# An aspartate, a strand and a helical patch: a nanobody against a phage protein

An aspartate sits in a short loop between a strand and a helix of the target, an HK97 gp10 family phage protein from Mycobacteriales. The binder is a nanobody with three binding loops, CDR1 to CDR3. All the structures and binding outcomes here come from computation, and none has been measured.

Target: MASVTITVDSAQVRKMLEIAPERVRTRLNRVLNIVAVETQREMRIKAQVGVSGDLRQSIKQEVTGTTAIIGPTAKYAEAVENGSRPHWTSVKPDTSLYKWAKAKGISPYAVQRSIAYKGTKAHPFVAPTVTLMEPRIQRRFDTEIDKLTEELMNG

Starting nanobody: EVQLQASGGGLVQAGGSLRLSCAASGRTSSINYMAWFRQAPGKEREFVTAISRSEEYISYTDSVKGRFTISRDNAKNTVYLEMNSLKPEDTAVYYCATKTSSILIDYPPEELFDYWGQGTQVTVSS

Modelled complex:
Amino acid sequence: MASVTITVDSAQVRKMLEIAPERVRTRLNRVLNIVAVETQREMRIKAQVGVSGDLRQSIKQEVTGTTAIIGPTAKYAEAVENGSRPHWTSVKPDTSLYKWAKAKGISPYAVQRSIAYKGTKAHPFVAPTVTLMEPRIQRRFDTEIDKLTEELMNG
Amino acid sequence: EVQLQASGGGLVQAGGSLRLSCAASGRTSSINYMAWFRQAPGKEREFVTAISRSEEYISYTDSVKGRFTISRDNAKNTVYLEMNSLKPEDTAVYYCATKTSSILIDYPPEELFDYWGQGTQVTVSS
């Protein structure tokens, strides 16, 4: 759940897709590409906590048809976003936890014990990005939907 | 203005089932996205599930996948939550909410929803 999926779905959009599916899909796809890049940029800005460049670099965006997916591909991103409850973790050398601990100069076993007793603190970067971007995304789509509506009514 | 009335809560034993309903009234033609949130005692309100008007977009929080099913009846402007295999950790006040914008985002923050019901209590005993 450390990613954002953006989709446009309304009665108006469904009607336009019935009338001119190629034009509507092309125009919505163009807006999706713009907002995906903007969302990715804002998410990278907010992903500063605990960041090696790895978390920030792992934030990707992909647009397929009328759907955009933006988010980190790093395995530890969900724990950064949400924190974690106390739980037992692996500290084998090939784990991201071990590598993170070594990069910080911290004993992996001390980190393991801390997570087992205290969990980890949340440092959200995805949810704040959604809150910031949603009105901007809505405005961009409203503008394009209005233009498409006029074009389809005028032929 | 949209008014939301949630109902169907109650006391049920673990493993049991409940069906919640949320009826919308007022300017219901503008509703594109209906959702359920819940708030357990001492916790912040959290997203549970949402469904679009087209019903093609449905999302669930991980802890309820496979146990909860959201559906809607657009003719009645009502959203339903079928809750099966209930657990004590599902105990919460369940709120329905609506969003009028055409933009759907996974796991939307509660700030994105325009109208809220007053909630219905679900209590799952062990």

Residues are numbered sequentially along each chain, without an antibody numbering scheme. Mutations are always in the nanobody, and each trial is compared with the running best, initially the starting design.

## Around the target's Asp9 and its neighboring strand

What happens when Ser54 goes to Arg and Leu112 to Phe? Prediction: binding is weaker. In CDR2, Ser54 hydrogen-bonds to target Asp9 and rests against Arg14, while Leu112 in CDR3 touches target Glu134. The variant has no reliable pose. Arginine might repel Arg14, but either mutation could be responsible.

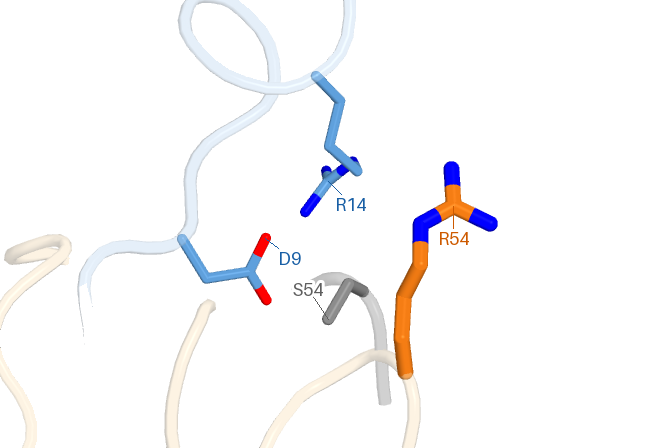
Ser54 to Arg near Asp9 and Arg14, with the old side chain gray, the new one orange and target residues blue. Dashes in these pictures mark polar contacts in a single prediction; only those that persist from model to model count as bonds in the text.

What about Asn32 to Asp in CDR1? Prediction: the effect is negative. Asn32 lies against target Ser10, so a negative charge here may be repelled by neighboring Asp9, though the variant's placement is uncertain.

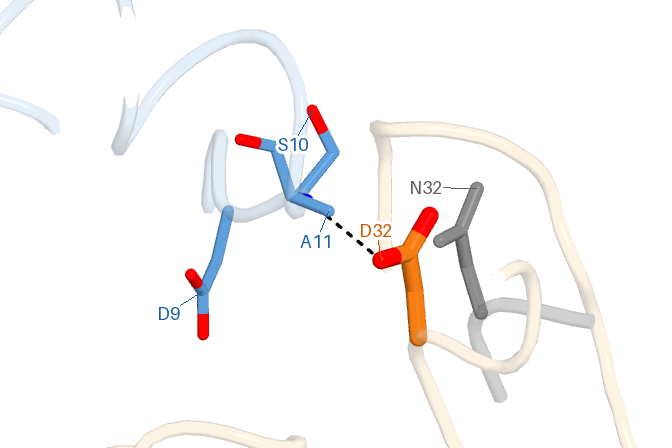
Asn32 to Asp beside target Asp9, Ser10 and Ala11.

How do Ile103 to Thr and Leu104 to Pro fare in CDR3? Prediction: binding is much weaker. Ile103 nestles against target Ile137, Gln138 and Phe141, and Leu104 pairs backbone to backbone with target Thr7. Threonine is more polar and proline lacks a backbone NH, so both are suspects, with no dependable pose to separate them.

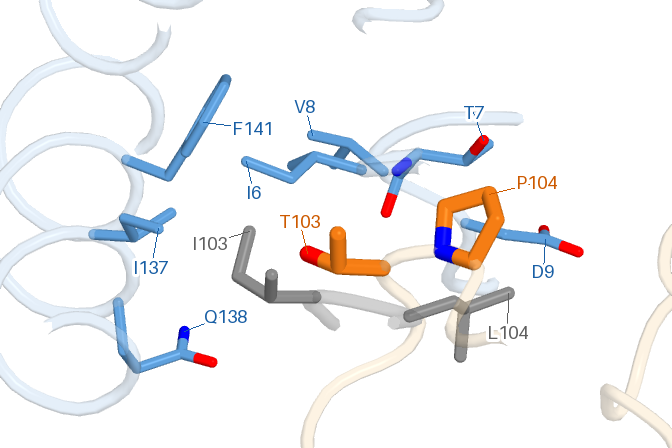
Ile103 to Thr and Leu104 to Pro, overlaid on the earlier pose near target Thr7, Ile137 and Phe141.

What does Ser52 to Arg do in CDR2? Prediction: it diminishes binding. Ser52 hydrogen-bonds to target Asp9. Arginine could in principle form a salt bridge there, but no convincing pose emerges, perhaps because it is too long.

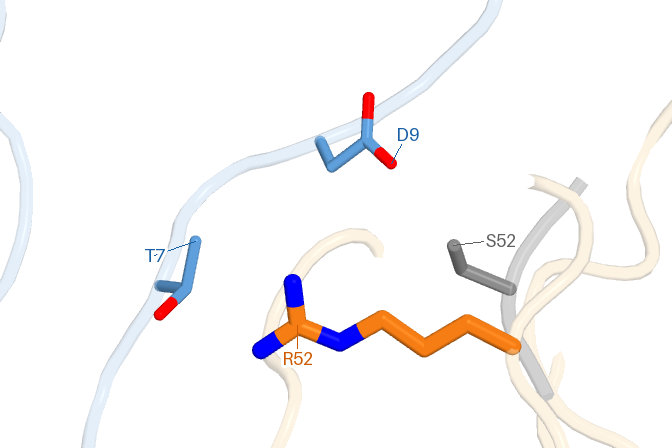
Ser52 to Arg near target Thr7 and Asp9.

And Leu104 to Ile? Prediction: binding is about the same, so leucine stays. The backbone bond to target Thr7 survives, but this position's packing on Thr7 and Asp9 disappears. Ser52 loses its bond to Asp9 while Ser54 gains one to target Arg14, and the changes may cancel.

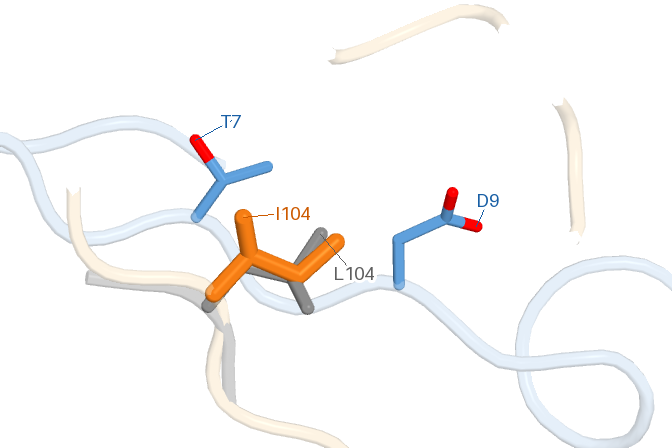
Leu104 to Ile beside target Thr7 and Asp9.

## Along CDR3 and across to CDR2

How does Leu112 to Tyr compare? Prediction: binding is weaker. Leucine packs on target Glu134, and the tyrosine variant cannot be placed reliably. An aromatic ring may be too bulky, which would also fit the earlier phenylalanine variant.

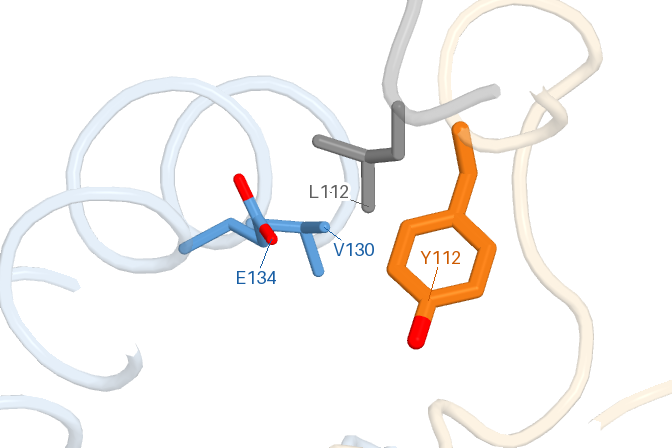
Leu112 to Tyr near target Val130 and Glu134.

What if Ser52 goes to Leu and Tyr107 to Met? Prediction: the effect is negative. Leucine cannot make serine's hydrogen bond to target Asp9, and methionine replaces the ring resting on target Met1. The pose is uncertain, as is each mutation's share.

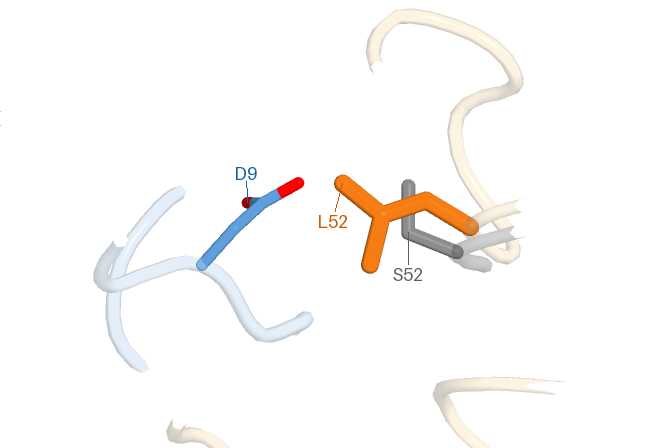
Ser52 to Leu beside target Asp9.

What follows from Asp106 to Met? Prediction: the mutation diminishes binding. Asp106 holds target Thr5 through both backbone and side-chain hydrogen bonds. Methionine gives up the polar side chain, a plausible cause, although its own contacts are unresolved.

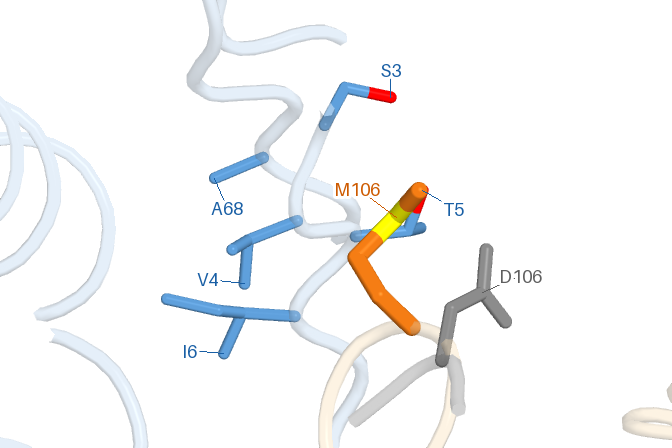
Asp106 to Met, overlaid on the earlier pose beside target Ser3, Val4 and Thr5.

What about Ser102 to Tyr? Prediction: there is little change, and serine stays. Serine's backbone bond to target Asp9 is lost, while tyrosine packs on target Gln138 and Phe141 and hydrogen-bonds to Asp142. This looks like an even trade.

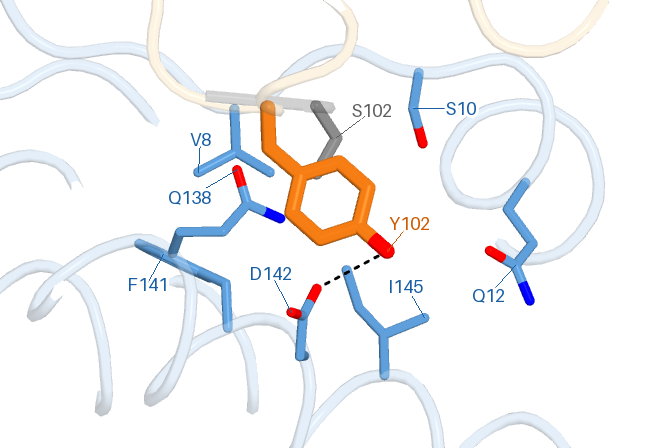
Ser102 to Tyr near target Gln138, Phe141 and Asp142.

And Ser102 to Trp with Asp106 to Ser? Prediction: binding is weaker. The original residues pair with the target backbone at Asp9 and Thr5. Disturbing both ends of that stretch may loosen it, but without a trustworthy pose neither mutation can be singled out.

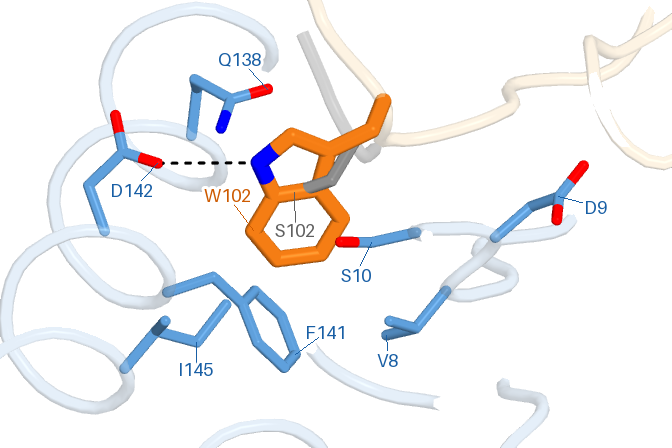
Ser102 to Trp near target Asp9, Phe141 and Ile145.

What does Ser54 to Asn do? Prediction: the effect is negative. Serine fits against target Asp9 and Arg14, and the larger amide may suit that spot less well. The variant's binding geometry is unclear.

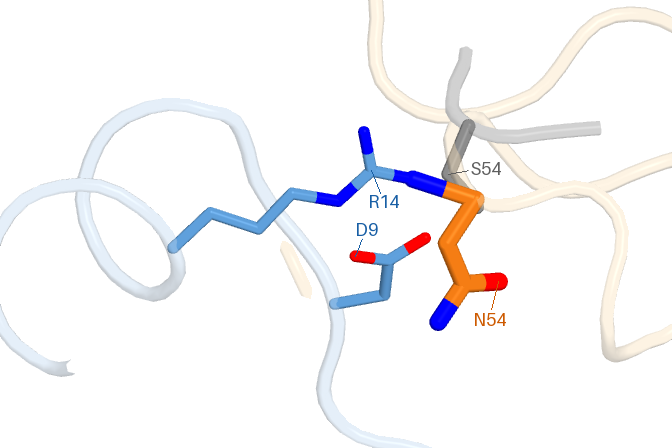
Ser54 to Asn beside target Asp9 and Arg14.

## The helical patch and the loop beside it

How does Pro109 to Leu fare in CDR3? Prediction: binding is stronger, and this becomes the running best. Proline touches target Val130, whereas leucine covers Ala127 too. Nearby Tyr107 gains packing on target Val4 and Val126 and a hydrogen bond to Glu81. Some packing at binder positions 103 to 105 is lost, but fuller coverage of this nonpolar patch probably outweighs it.

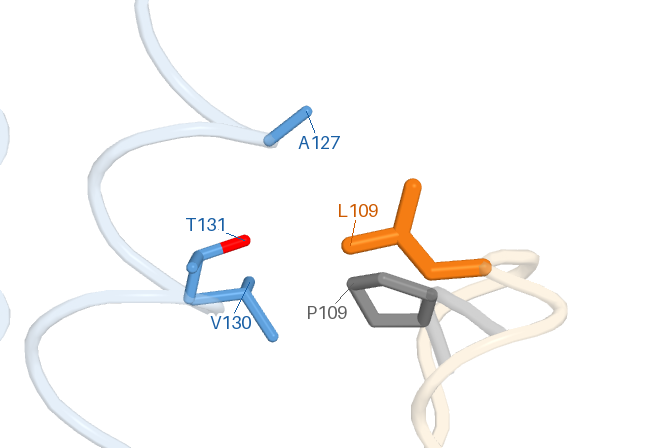
Pro109 to Leu against target Ala127, Val130 and Thr131.

What happens with Ser54 to Asn plus Ile103 to Val? Prediction: together they boost binding, and both carry forward. Asn54 packs on target Asp9 and Arg14, with a backbone hydrogen bond to Asp9. Val103 keeps target Phe141, drops Val8 and swaps packing on Gln138 for a backbone hydrogen bond. Binder Asn32 and Tyr33 also gain bonds to the target backbone. This trial cannot divide the credit.

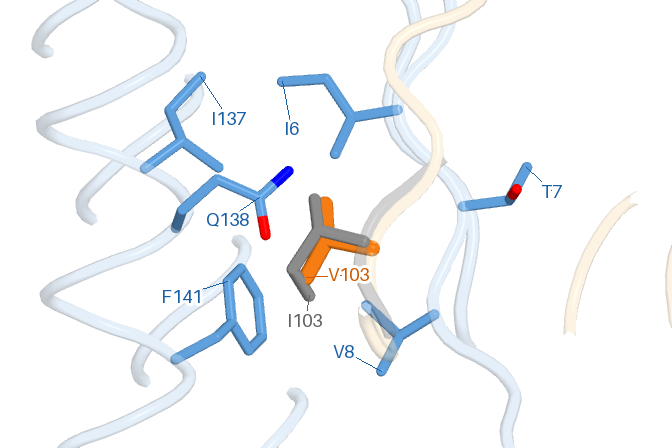
Ile103 to Val near target Val8, Gln138 and Phe141.

What about Ser102 to Asn? Prediction: binding is essentially unchanged, so serine remains. Asparagine keeps the bonds to target Asp9 and Ser10, adds one to Asp142 and packs on Ser10 and Ile145. The contacts do not explain why this brings no gain.

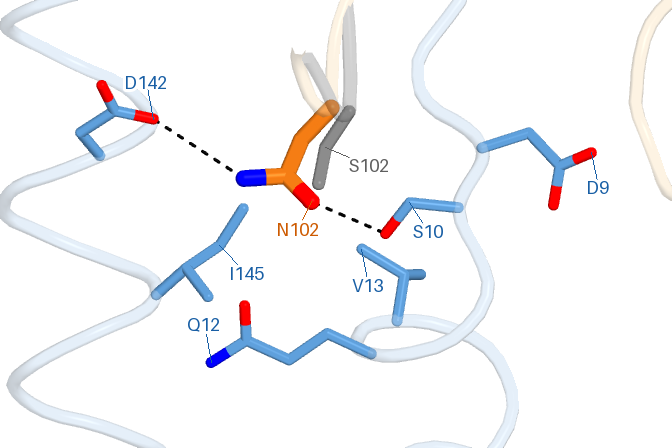
Ser102 to Asn near target Ser10, Asp142 and Ile145.

How does Leu104 to Ile fare in this background? Prediction: the effect is positive, giving a new running best. Both residues make the backbone bond to target Thr7. Asn54 gains a hydrogen bond to target Asp9, while Asn32 and Tyr33 lose their recent bonds. Isoleucine's branching favors extended backbones, but the earlier neutral result suggests that any benefit depends on its surroundings.

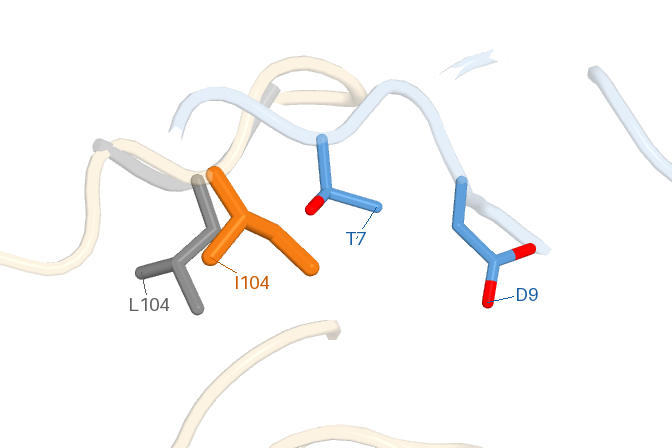
Leu104 to Ile alongside target Thr7 and Asp9.

And Ser102 to Thr? Prediction: binding is weaker. Threonine retains the backbone bond to target Asp9 and packs on Ser10 and Ile145, but loses the hydrogen bond to Ser10. Its branch close to the backbone may fit awkwardly, since larger tyrosine and asparagine are tolerated in earlier backgrounds.

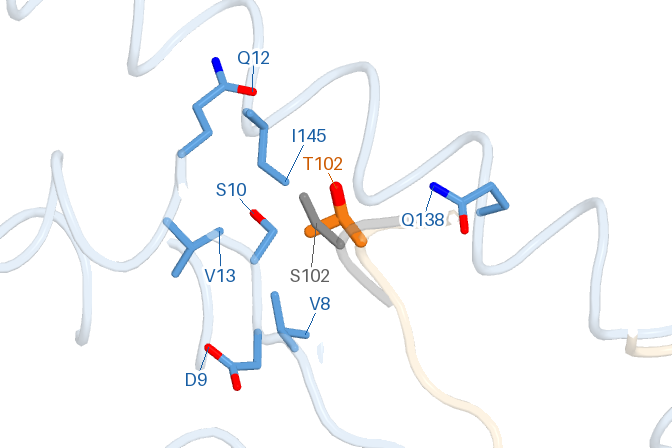
Ser102 to Thr near target Asp9, Ser10 and Ile145.

## CDR2 against Asp9 and Arg14

What does Asn54 to Ser do? Prediction: binding is much stronger, and serine carries forward. Both residues hydrogen-bond to target Asp9 and pack on Arg14. With serine, however, binder Glu56 gains a salt bridge to Arg14, Tyr57 packs on Asp9, and Asn32 bonds to Asp9's backbone. The smaller residue seems to let its neighbors settle in, which hints that Val103 drove the earlier paired gain.

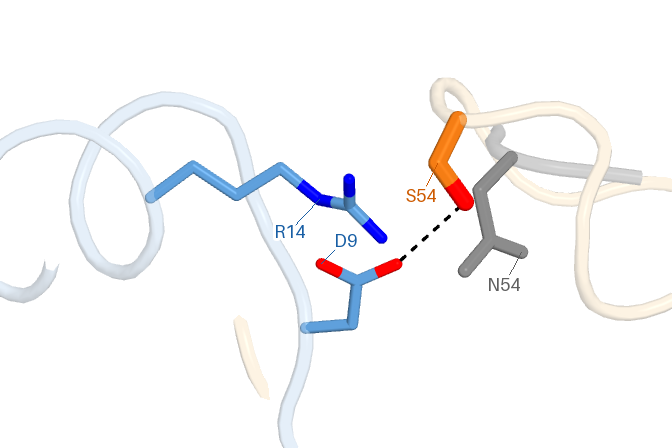
Asn54 to Ser beside target Asp9 and Arg14.

What about Ser52 to Phe? Prediction: it sharply diminishes binding. Ser52 now only grazes target Asp9. Phenylalanine packs on target Thr7, but Asn32 and Ser54 lose their bonds to Asp9, and Glu56 loses its salt bridge. Bulk probably disrupts this polar network, consistent with the arginine and leucine variants.

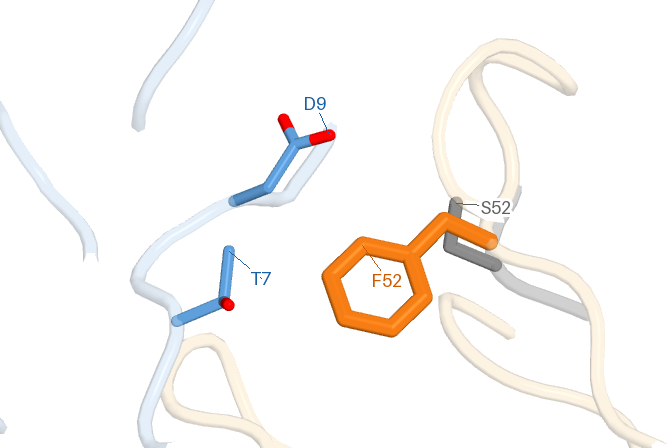
Ser52 to Phe near target Thr7 and Asp9.

## What this target wants

The overall best design carries Ile103 to Val, Leu104 to Ile and Pro109 to Leu, with Ser54 restored. Its predicted binding is much stronger than the starting design's, and its interface is modelled with confidence.

Final nanobody: EVQLQASGGGLVQAGGSLRLSCAASGRTSSINYMAWFRQAPGKEREFVTAISRSEEYISYTDSVKGRFTISRDNAKNTVYLEMNSLKPEDTAVYYCATKTSSVIIDYPLEELFDYWGQGTQVTVSS

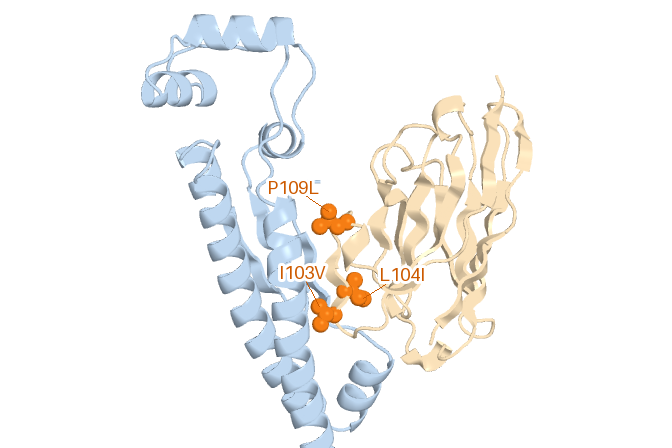
The final complex, with the target pale blue, the binder pale orange and side chains that differ from the start as orange spheres.

The predictions favor an extended CDR3 whose residues 102, 104 and 106 pair with the target backbone at Asp9, Thr7 and Thr5. Serine suffices at 102, isoleucine suits 104 in the final context, and aspartate is preferred to methionine at 106.

On the target's helices, they favor moderate nonpolar side chains: binder Val103 on Phe141, Leu109 on Ala127 and Val130, and Leu112 on Val130 and Glu134. Binder Tyr107 spreads over the target's N-terminus and helical patch, while Lys99 forms a salt bridge with target Glu134.

Around target Asp9 and Arg14, the predictions favor small serines at binder positions 52 and 54, neutral Asn32 and acidic Glu56. They argue against bulk at 52 or 54, negative charge at 32, threonine at 102, an aromatic ring at 112, and threonine at 103 combined with proline at 104.